Researcher: The target is protein ApaG from Parvibaculum lavamentivorans: MYSAMTRSINILVEPTYLEDQSEPDQDYYVWAYHVTIENKGPETVRLRARYWKITDATGHVHEVRGPGVVGEQPLLRPGEKFEYTSGTPLGAPSGIMFGNYEMETAEGEKFEVDIPAFSLDSPHAKRMLH

The starting antibody Fv, numbered sequentially along each chain, is: VH: QVQLQESGPGLVKPSETLSLTCTVSGFSISFRYYHWVRQAPGKGLEWLGVIFGRDLEYYNTPFTSRLTISVDTSKNQFSLKLSSVTAADTAVYYCARQESPSGLHWGQGTLVTVSS VL: EIVLTQSPDFQSVTPKEKVTITCRASQSVGKKLHWYQQKPDQSPKLLIKHASTLESGIPSRFSGSGSGTDFTLTINSLEAEDAATYYCQQSYSYPYTFGQGTKLEIK

Here is the predicted structure of the unmutated complex.
């Protein structure tokens, strides 16, 4: 479990390798990642956009930018949280993923919160590294 | 057999937003790749973009400012929105599923005409 | 962006003859090259995946070969229903790209 806090917004990420969704013989490795976004601060904020950077063990990079998360732009009052699960594939048995969310206050101030860097690990990574 | 069904309006006015939905049957849309591809009348195939899961999308370079691909897991659907359309956006639009980094399985396609 | 060039653009063919279509990539795509058949007014249908693997339900007269930059689709005894346009497609890197197509007609 990985965490980061920015301006009292806590981001928790739990990645899980999905053996039944993966095809290692085809260089196809899949993880689920569960994200919890918790507002521990005094401001009401709305998640407006996301950024992800995904790098596999061979150095291949994929970057994603888009509005909201999972088709939503959640509003988080003080003490509220939002959770979602999504997935990421890699063409290698391991990698690293990180990013940020753009938040907006009721007054229209925009700021970024960090998504903690997390490892995408699988039982197949040792074959790549010896 | 891949079970994909495109739906949406067949006629869109210039400068408006083209909006299409692909309904996926027999498979969960989670943890697989879903694509949009188009074909102008009498022309070849043009890849528009892909989404994996609900959060990982990539758009072909000419479309990065106008294209949105999104997923509704509760309805097992993914969608295309293409803003500021012109007559050049007239095409048959296909949705497609990819199980691993392999070939595509296509829907039936839907013709969208951009005209006044 | 990886450009795929097919040859020929068009071929008129007698039934039962062997047909060969080539696809050349502007850079190596390994075996991440796929072949589709598109009949008039229909969606493309996957024939061959990963350069040489026949998709389930596709007649054995279709075969594929190649790796890297040079790929071939072969129809070993052409049938009348094989009149269609054929496309190659790479899945090595985004953006995915297609060849310009090869139209086969029956003489």
């Amino acid at each position: 479990m990985y965490s980061a806090m920015t301006r009292s917004i806590n981001i928790l990420v739990e990645p899980t390798y999905l053996e039944d969704q993966s095809e290692p013989d085809q260089d196809y490795y899949v993880w689920a990642y569960h994200v919890t976004i918790e507002n521990k601060g005094p401001e009401t904020v709305r998640l407006r956009a996301r950024y992800w950077k995904i790098t596999d063990a061979t150095g291949h990079v994929h970057e994603v930018r888009g509005p909201g998360v999972v088709g939503e732009q959640p509003l988080l009052r003080p003490g509220e949280k939002f959770e979602y699960t999504s997935g990421t594939p890699l063409g290698a048995p391991s990698g690293i993923m990180f990013g940020n969310y753009e938040m907006e206050t009721a007054e229209g101030e925009k700021f970024e919160v960090d998504i903690p860097a997390f490892s995408l690990d699988s039982p197949h990574a040792k074959r790549m590294l010896h | 057999q891949v079970q994909l069904q495109e739906s949406g309006p067949g006629l869109v006015k210039p400068s408006e937003t083209l909006s299409l939905t692909c309904t996926v049957s027999g498979f969960s849309i989670s943890f697989r790749y879903y694509h949009w591809v188009r074909q102008a009348p009498g022309k070849g195939l043009e890849w528009l973009g892909v989404i994996f899961g609900r959060d990982l999308e990539y758009y072909n370079t000419p479309f990065t400012s106008r294209l949105t691909i999104s997923v509704d897991t509760s309805k097992n659907q993914f969608s295309l929105k293409l803003s500021s359309v012109t007559a050049a956006d007239t095409a048959v639009y296909y949705c497609a599923r990819q199980e691993s980094p392999s070939g595509l399985h296509w829907g039936q396609g839907t013709l969208v005409t951009v005209s006044s | 962006e990886i450009v795929l060039t097919q040859s020929p653009d068009f071929q008129s063919v007698t039934p039962k003859e062997k047909v060969t279509i080539t696809c050349r990539a502007s850079q190596s795509v390994g075996k991440k090259l796929h072949w589709y058949q598109q009949k008039p007014d229909q969606s493309p249908k996957l024939l061959i995946k990963h350069a040489s693997t026949l998709e389930s339900g596709i007649p054995s007269r279709f075969s594929g070969s190649g790796s890297g930059t040079d790929f071939t689709l072969t129809i070993n005894s052409l049938e009348a229903e094989d009149a269609a346009t054929y496309y190659c497609q790479q899945s090595y890197s985004y953006p995915y790209t297609f060849g310009q197509g090869t139209k086969l007609e029956i003489k």

Modeller: All structures and binding outcomes here are computed predictions, not assay measurements.

Researcher: What does heavy-chain phenylalanine 52 to methionine do in CDR-H2?

Modeller: Predicted binding is weaker. The ring lies against target Val30, Gly87, Thr88 and Pro89, whereas methionine reaches only Pro89. A flat aromatic probably covers this surface better than a flexible chain. The starting design remains our template.

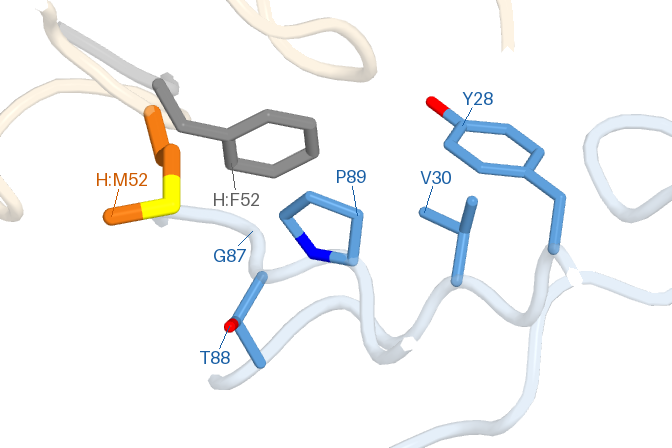
Heavy-chain phenylalanine 52 (gray) to methionine (orange), with target Val30, Gly87, Thr88 and Pro89 (blue). The close-ups each come from a single predicted structure, whose polar contacts are dashed; a bond that most other predictions lack is treated as absent in the text.

Researcher: What about heavy-chain tyrosine 34 to tryptophan in CDR-H1, glutamate 57 to proline in CDR-H2, and serine 100 to glycine plus proline 101 to arginine in CDR-H3?

Modeller: That combination ranks lower. Pro57 meets target Val64, but heavy-chain positions 55 and 57 lose their salt bridges to target Arg50. Gly100 only grazes target Tyr28, Arg101 adds target Asp27 and Gly91, and position 34 makes no lasting contact either way. No single mutation can be blamed.

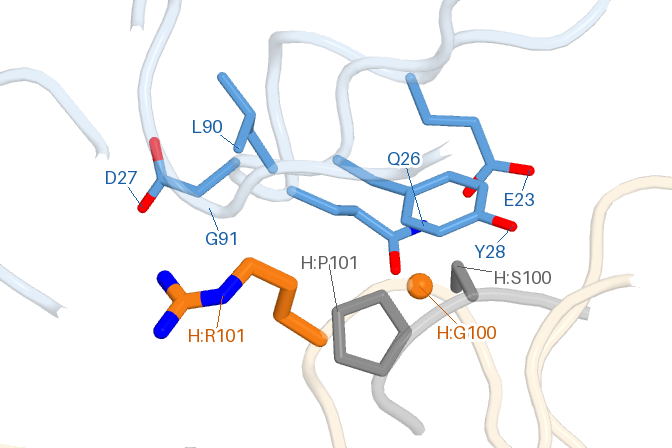
Heavy-chain serine 100 to glycine and proline 101 to arginine, near target Asp27, Tyr28 and Gly91.

Researcher: And heavy-chain proline 101 to arginine alone?

Modeller: The calculation disfavors it. Proline rests against target Tyr28, while arginine meets target Gly91 instead, apparently a poor exchange in this template.

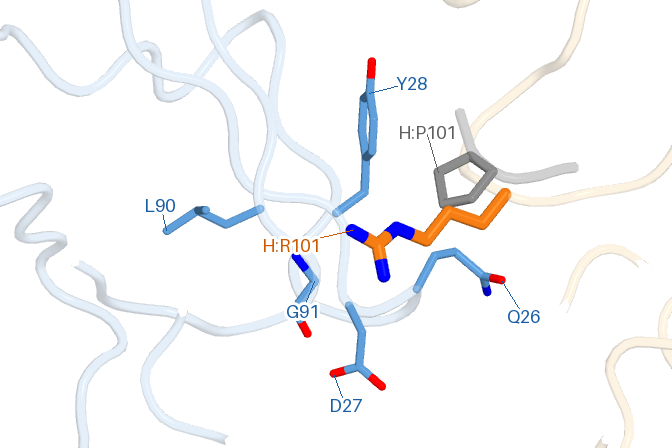
Heavy-chain proline 101 to arginine, with target Tyr28 and Gly91.

Researcher: How does heavy-chain arginine 54 to proline fare in CDR-H2?

Modeller: It gives a poorer predicted binder. Proline touches target Val70 and Ser86 but forfeits arginine's hydrogen bonds to target Thr85 and Ser86. Its lack of hydrogen-bond donors may be the cost here.

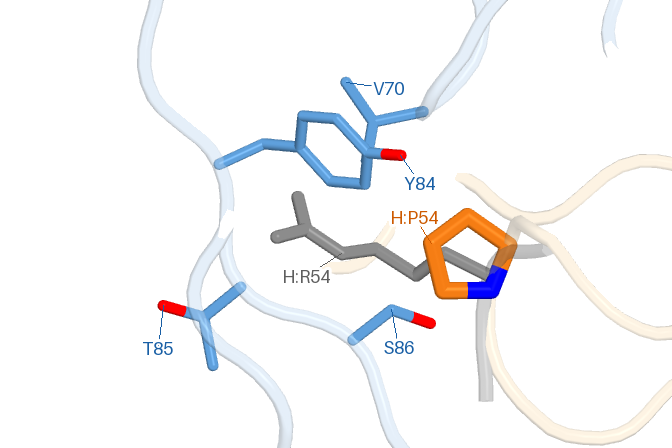
Heavy-chain arginine 54 to proline, beside target Val70, Thr85 and Ser86.

Researcher: Suppose heavy-chain aspartate 55 to tryptophan in CDR-H2 accompanies glutamate 99 to isoleucine in CDR-H3?

Modeller: Predicted binding is far weaker. In the template, Asp55 pairs with target Arg50 and hydrogen-bonds to target Val70 and Tyr84, while the Glu99 backbone bonds to target Tyr28. A bulky ring could disrupt the polar network around Arg50, but the variant cannot be placed reliably, and neither mutation is isolated.

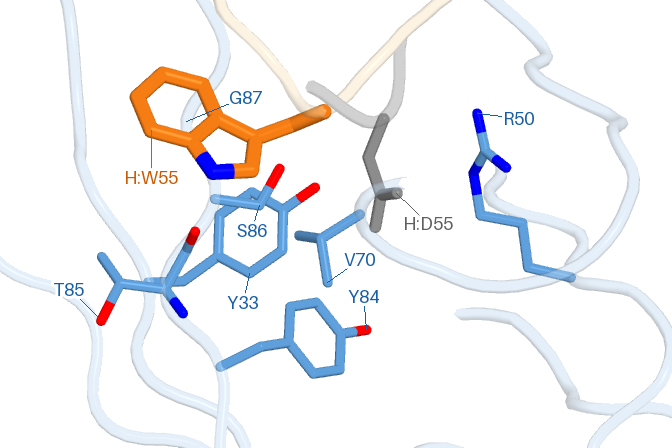
Heavy-chain aspartate 55 to tryptophan, with target Arg50, Val70 and Tyr84.

Researcher: What about heavy-chain leucine 56 to isoleucine in CDR-H2, with serine 100 to glycine?

Modeller: The rank is about the same, so the template stays. Isoleucine loses target Trp52 but keeps Ile54, Val64 and Thr88, a largely hydrophobic patch that seems to accept either isomer. Glycine gives up most of serine's contact with target Tyr28.

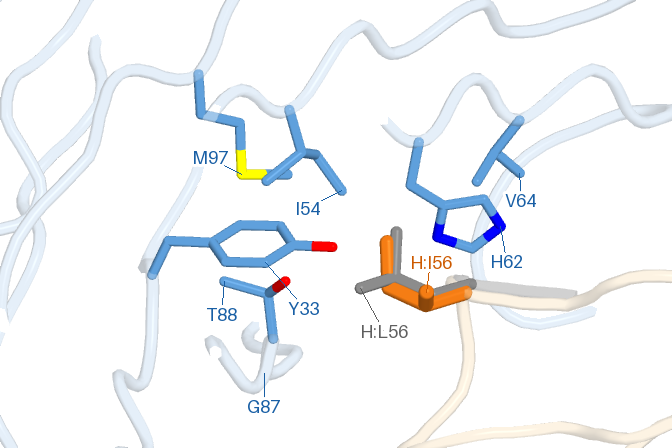
Heavy-chain leucine 56 to isoleucine, among target Ile54, Val64 and Thr88.

Researcher: What happens with heavy-chain glycine 53 to threonine, also in CDR-H2?

Modeller: It ranks lower. Glycine scarcely reaches target Ser86, whereas threonine hydrogen-bonds to it and touches Gly87. However, heavy-chain Phe31, Tyr33 and Phe52 lose contact with target Gly87, Tyr28 and Val30, respectively. The added bulk may displace these aromatics.

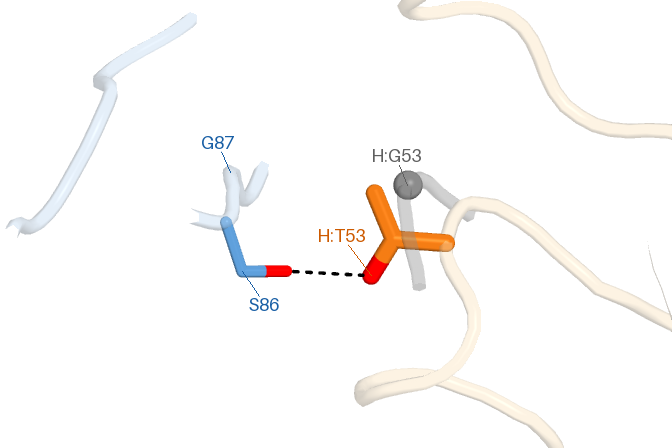
Heavy-chain glycine 53 to threonine, beside target Ser86 and Gly87.

Researcher: What if a round combines heavy-chain arginine 54 to proline, leucine 56 to isoleucine, serine 100 to glycine and proline 101 to arginine?

Modeller: This is slightly favored by the calculation and becomes the template. Pro54 again trades hydrogen bonds for packing, Ile56 holds the hydrophobic patch, and Gly100 and Arg101 only brush target Tyr28. The heavy-chain Glu57 backbone gains a hydrogen bond to target His62, while heavy-chain Asp55 gains packing on target Val70 but loses its salt bridge. Pro54 and Arg101 each rank lower alone, so context seems to matter, though the contacts don't clearly explain the reversal.

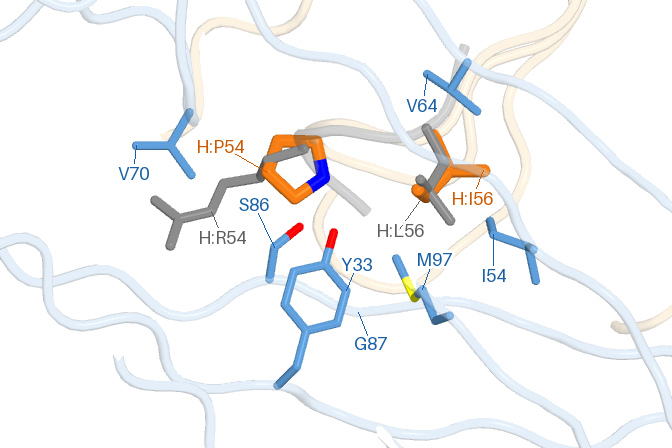
Heavy-chain leucine 56 to isoleucine and arginine 54 to proline, with target Ile54, Val64, Val70 and Ser86.

Researcher: Next, heavy-chain tyrosine 33 to lysine in CDR-H1, with glutamate 57 to alanine?

Modeller: Predicted binding is stronger, and both carry forward. Lysine keeps tyrosine's contacts with target Tyr28 and Pro89, plausibly through its hydrocarbon stem. Alanine loses the salt bridge to target Arg50 but retains the backbone bond to His62, suggesting that this charge is dispensable. Heavy-chain Arg101 also gains a hydrogen bond to the target Asp27 backbone. The credit belongs to the pair.

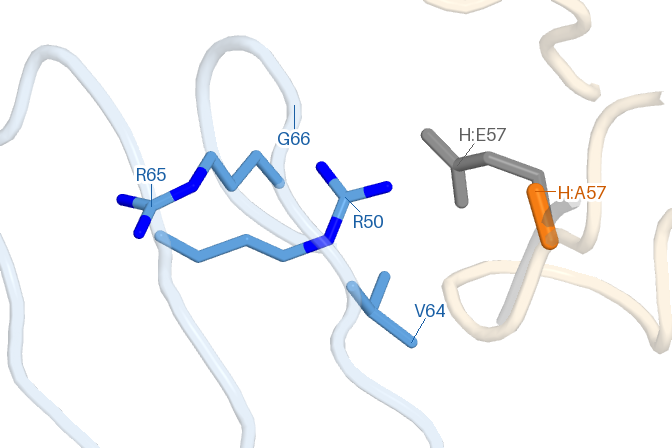
Heavy-chain glutamate 57 to alanine, near target Arg50, Val64 and Arg65.

Researcher: How does heavy-chain aspartate 55 to glutamate compare?

Modeller: Predicted binding is essentially unchanged, and aspartate stays. The longer acid forms a salt bridge with target Arg50 and hydrogen bonds with target Tyr33 and Ser86, but leaves Val69 and Val70. Gains and losses may cancel.

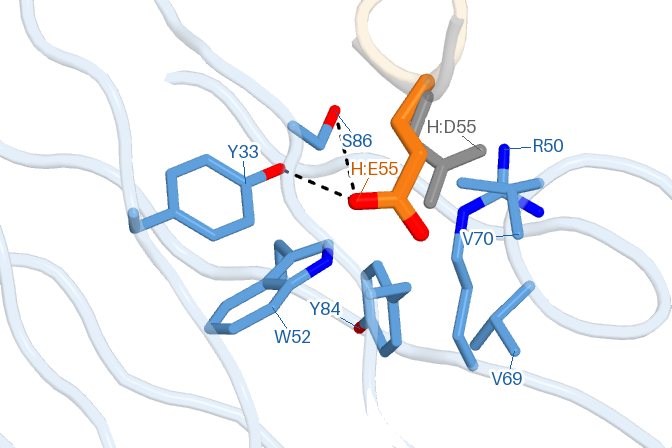
Heavy-chain aspartate 55 to glutamate, with target Tyr33, Arg50, Val70 and Ser86.

Researcher: And heavy-chain arginine 32 to tyrosine in CDR-H1, with light-chain lysine 32 to glutamine in CDR-L1?

Modeller: That is a far poorer predicted binder. In the template, the arginine hydrogen-bonds to target Gln21 and the lysine to target Gln26. Long, positive donors may suit this region, near target Glu23 and Asp27. Still, the variant's placement is too uncertain to describe, and either mutation could be responsible.

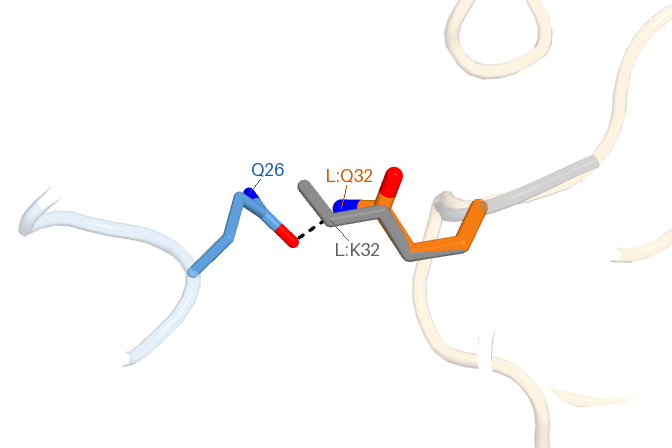
Light-chain lysine 32 to glutamine near target Gln26, with the old binder overlaid on the new pose.

Researcher: What comes of heavy-chain lysine 33 to tryptophan with isoleucine 56 to tyrosine?

Modeller: They rank about level with the template and are not kept. Tryptophan preserves contact with target Tyr28 and Pro89, adding a hydrogen bond to Tyr28. Tyrosine exchanges target Ile54 and Val64 for His62 and Pro89, and hydrogen-bonds to Thr88. Lost packing, including that of heavy-chain Pro54, may offset the new bonds.

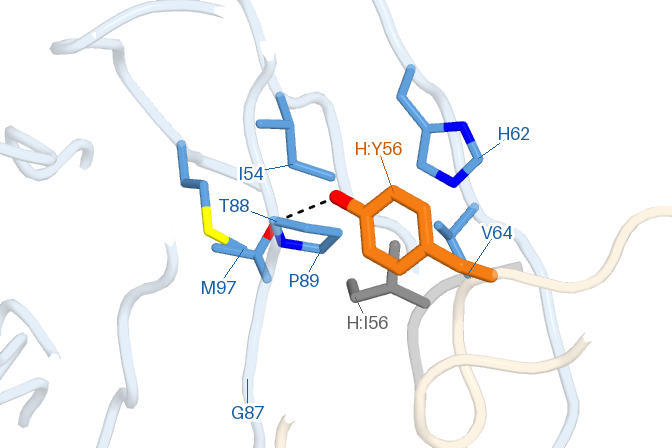
Heavy-chain isoleucine 56 to tyrosine, among target Ile54, His62, Val64, Thr88 and Pro89.

Researcher: What about heavy-chain proline 54 to tryptophan, alanine 57 to phenylalanine and tyrosine 58 to glutamine, all in CDR-H2, plus light-chain lysine 32 to histidine?

Modeller: The set is disfavored by the calculation. Trp54 adds target Thr85, Phe57 adds target Val64 and Arg65, and Gln58 adds a hydrogen bond to target His62. But light-chain His32 loses lysine's bond to target Gln26, and heavy-chain Asp55 leaves target Val69 and Val70. Those losses may outweigh the gains, though the mutations cannot be judged separately.

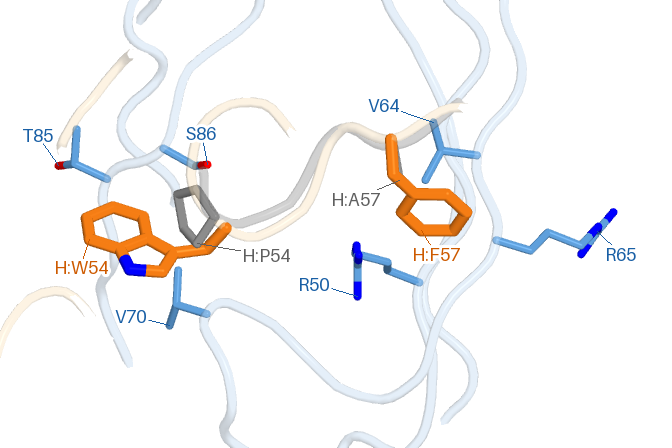
Heavy-chain proline 54 to tryptophan and alanine 57 to phenylalanine, with target Val64, Arg65, Val70 and Thr85.

Researcher: And heavy-chain alanine 57 to histidine?

Modeller: It ranks higher and becomes the template. Histidine keeps the backbone bond to target His62, while resting against Val64 and hydrogen-bonding to the Arg65 backbone. A ring with polar nitrogens probably suits this strand because it can both pack and bond beyond alanine's reach.

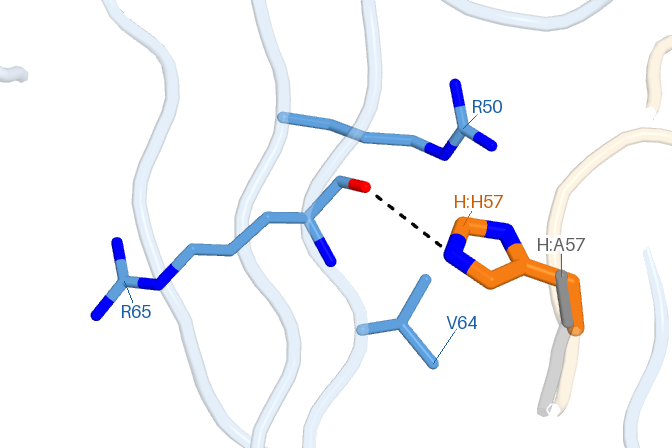
Heavy-chain alanine 57 to histidine, near target Arg50, Val64 and Arg65.

Researcher: Which design ranks highest overall?

Modeller: The one carrying heavy-chain Lys33, Pro54, Ile56, His57, Gly100 and Arg101. It ranks far higher than the start, with a confidently predicted interface: VH: QVQLQESGPGLVKPSETLSLTCTVSGFSISFRKYHWVRQAPGKGLEWLGVIFGPDIHYYNTPFTSRLTISVDTSKNQFSLKLSSVTAADTAVYYCARQEGRSGLHWGQGTLVTVSS VL: EIVLTQSPDFQSVTPKEKVTITCRASQSVGKKLHWYQQKPDQSPKLLIKHASTLESGIPSRFSGSGSGTDFTLTINSLEAEDAATYYCQQSYSYPYTFGQGTKLEIK

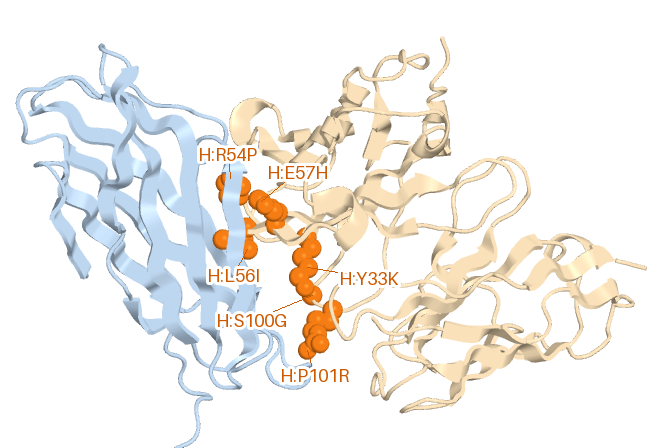
The final complex, with the target pale blue, the binder pale orange and side chains that differ from the start as orange spheres.

Researcher: What does this target want from a binder?

Modeller: The predictions favor an interface centered on heavy-chain CDR-H2: aromatic Phe52 over target Val30 and Gly87 through Pro89, glycine at 53, and an acid at 55 facing target Arg50. Heavy-chain position 56 suits a hydrophobic side chain near target Thr88, and 57 suits histidine beside target Val64 and Arg65.

Around that core, heavy-chain Phe31 covers target Leu18 and Ala32, heavy-chain position 33 offers a long or aromatic side chain to target Tyr28 and Pro89, and light-chain Lys32 bonds to target Gln26. Heavy-chain Pro54 and Arg101 are favored only within a combination.

The predictions argue against methionine at heavy-chain 52 and threonine at 53. They count most heavily against pairing heavy-chain Trp55 with Ile99, and against replacing heavy-chain Arg32 and light-chain Lys32 together with tyrosine and glutamine.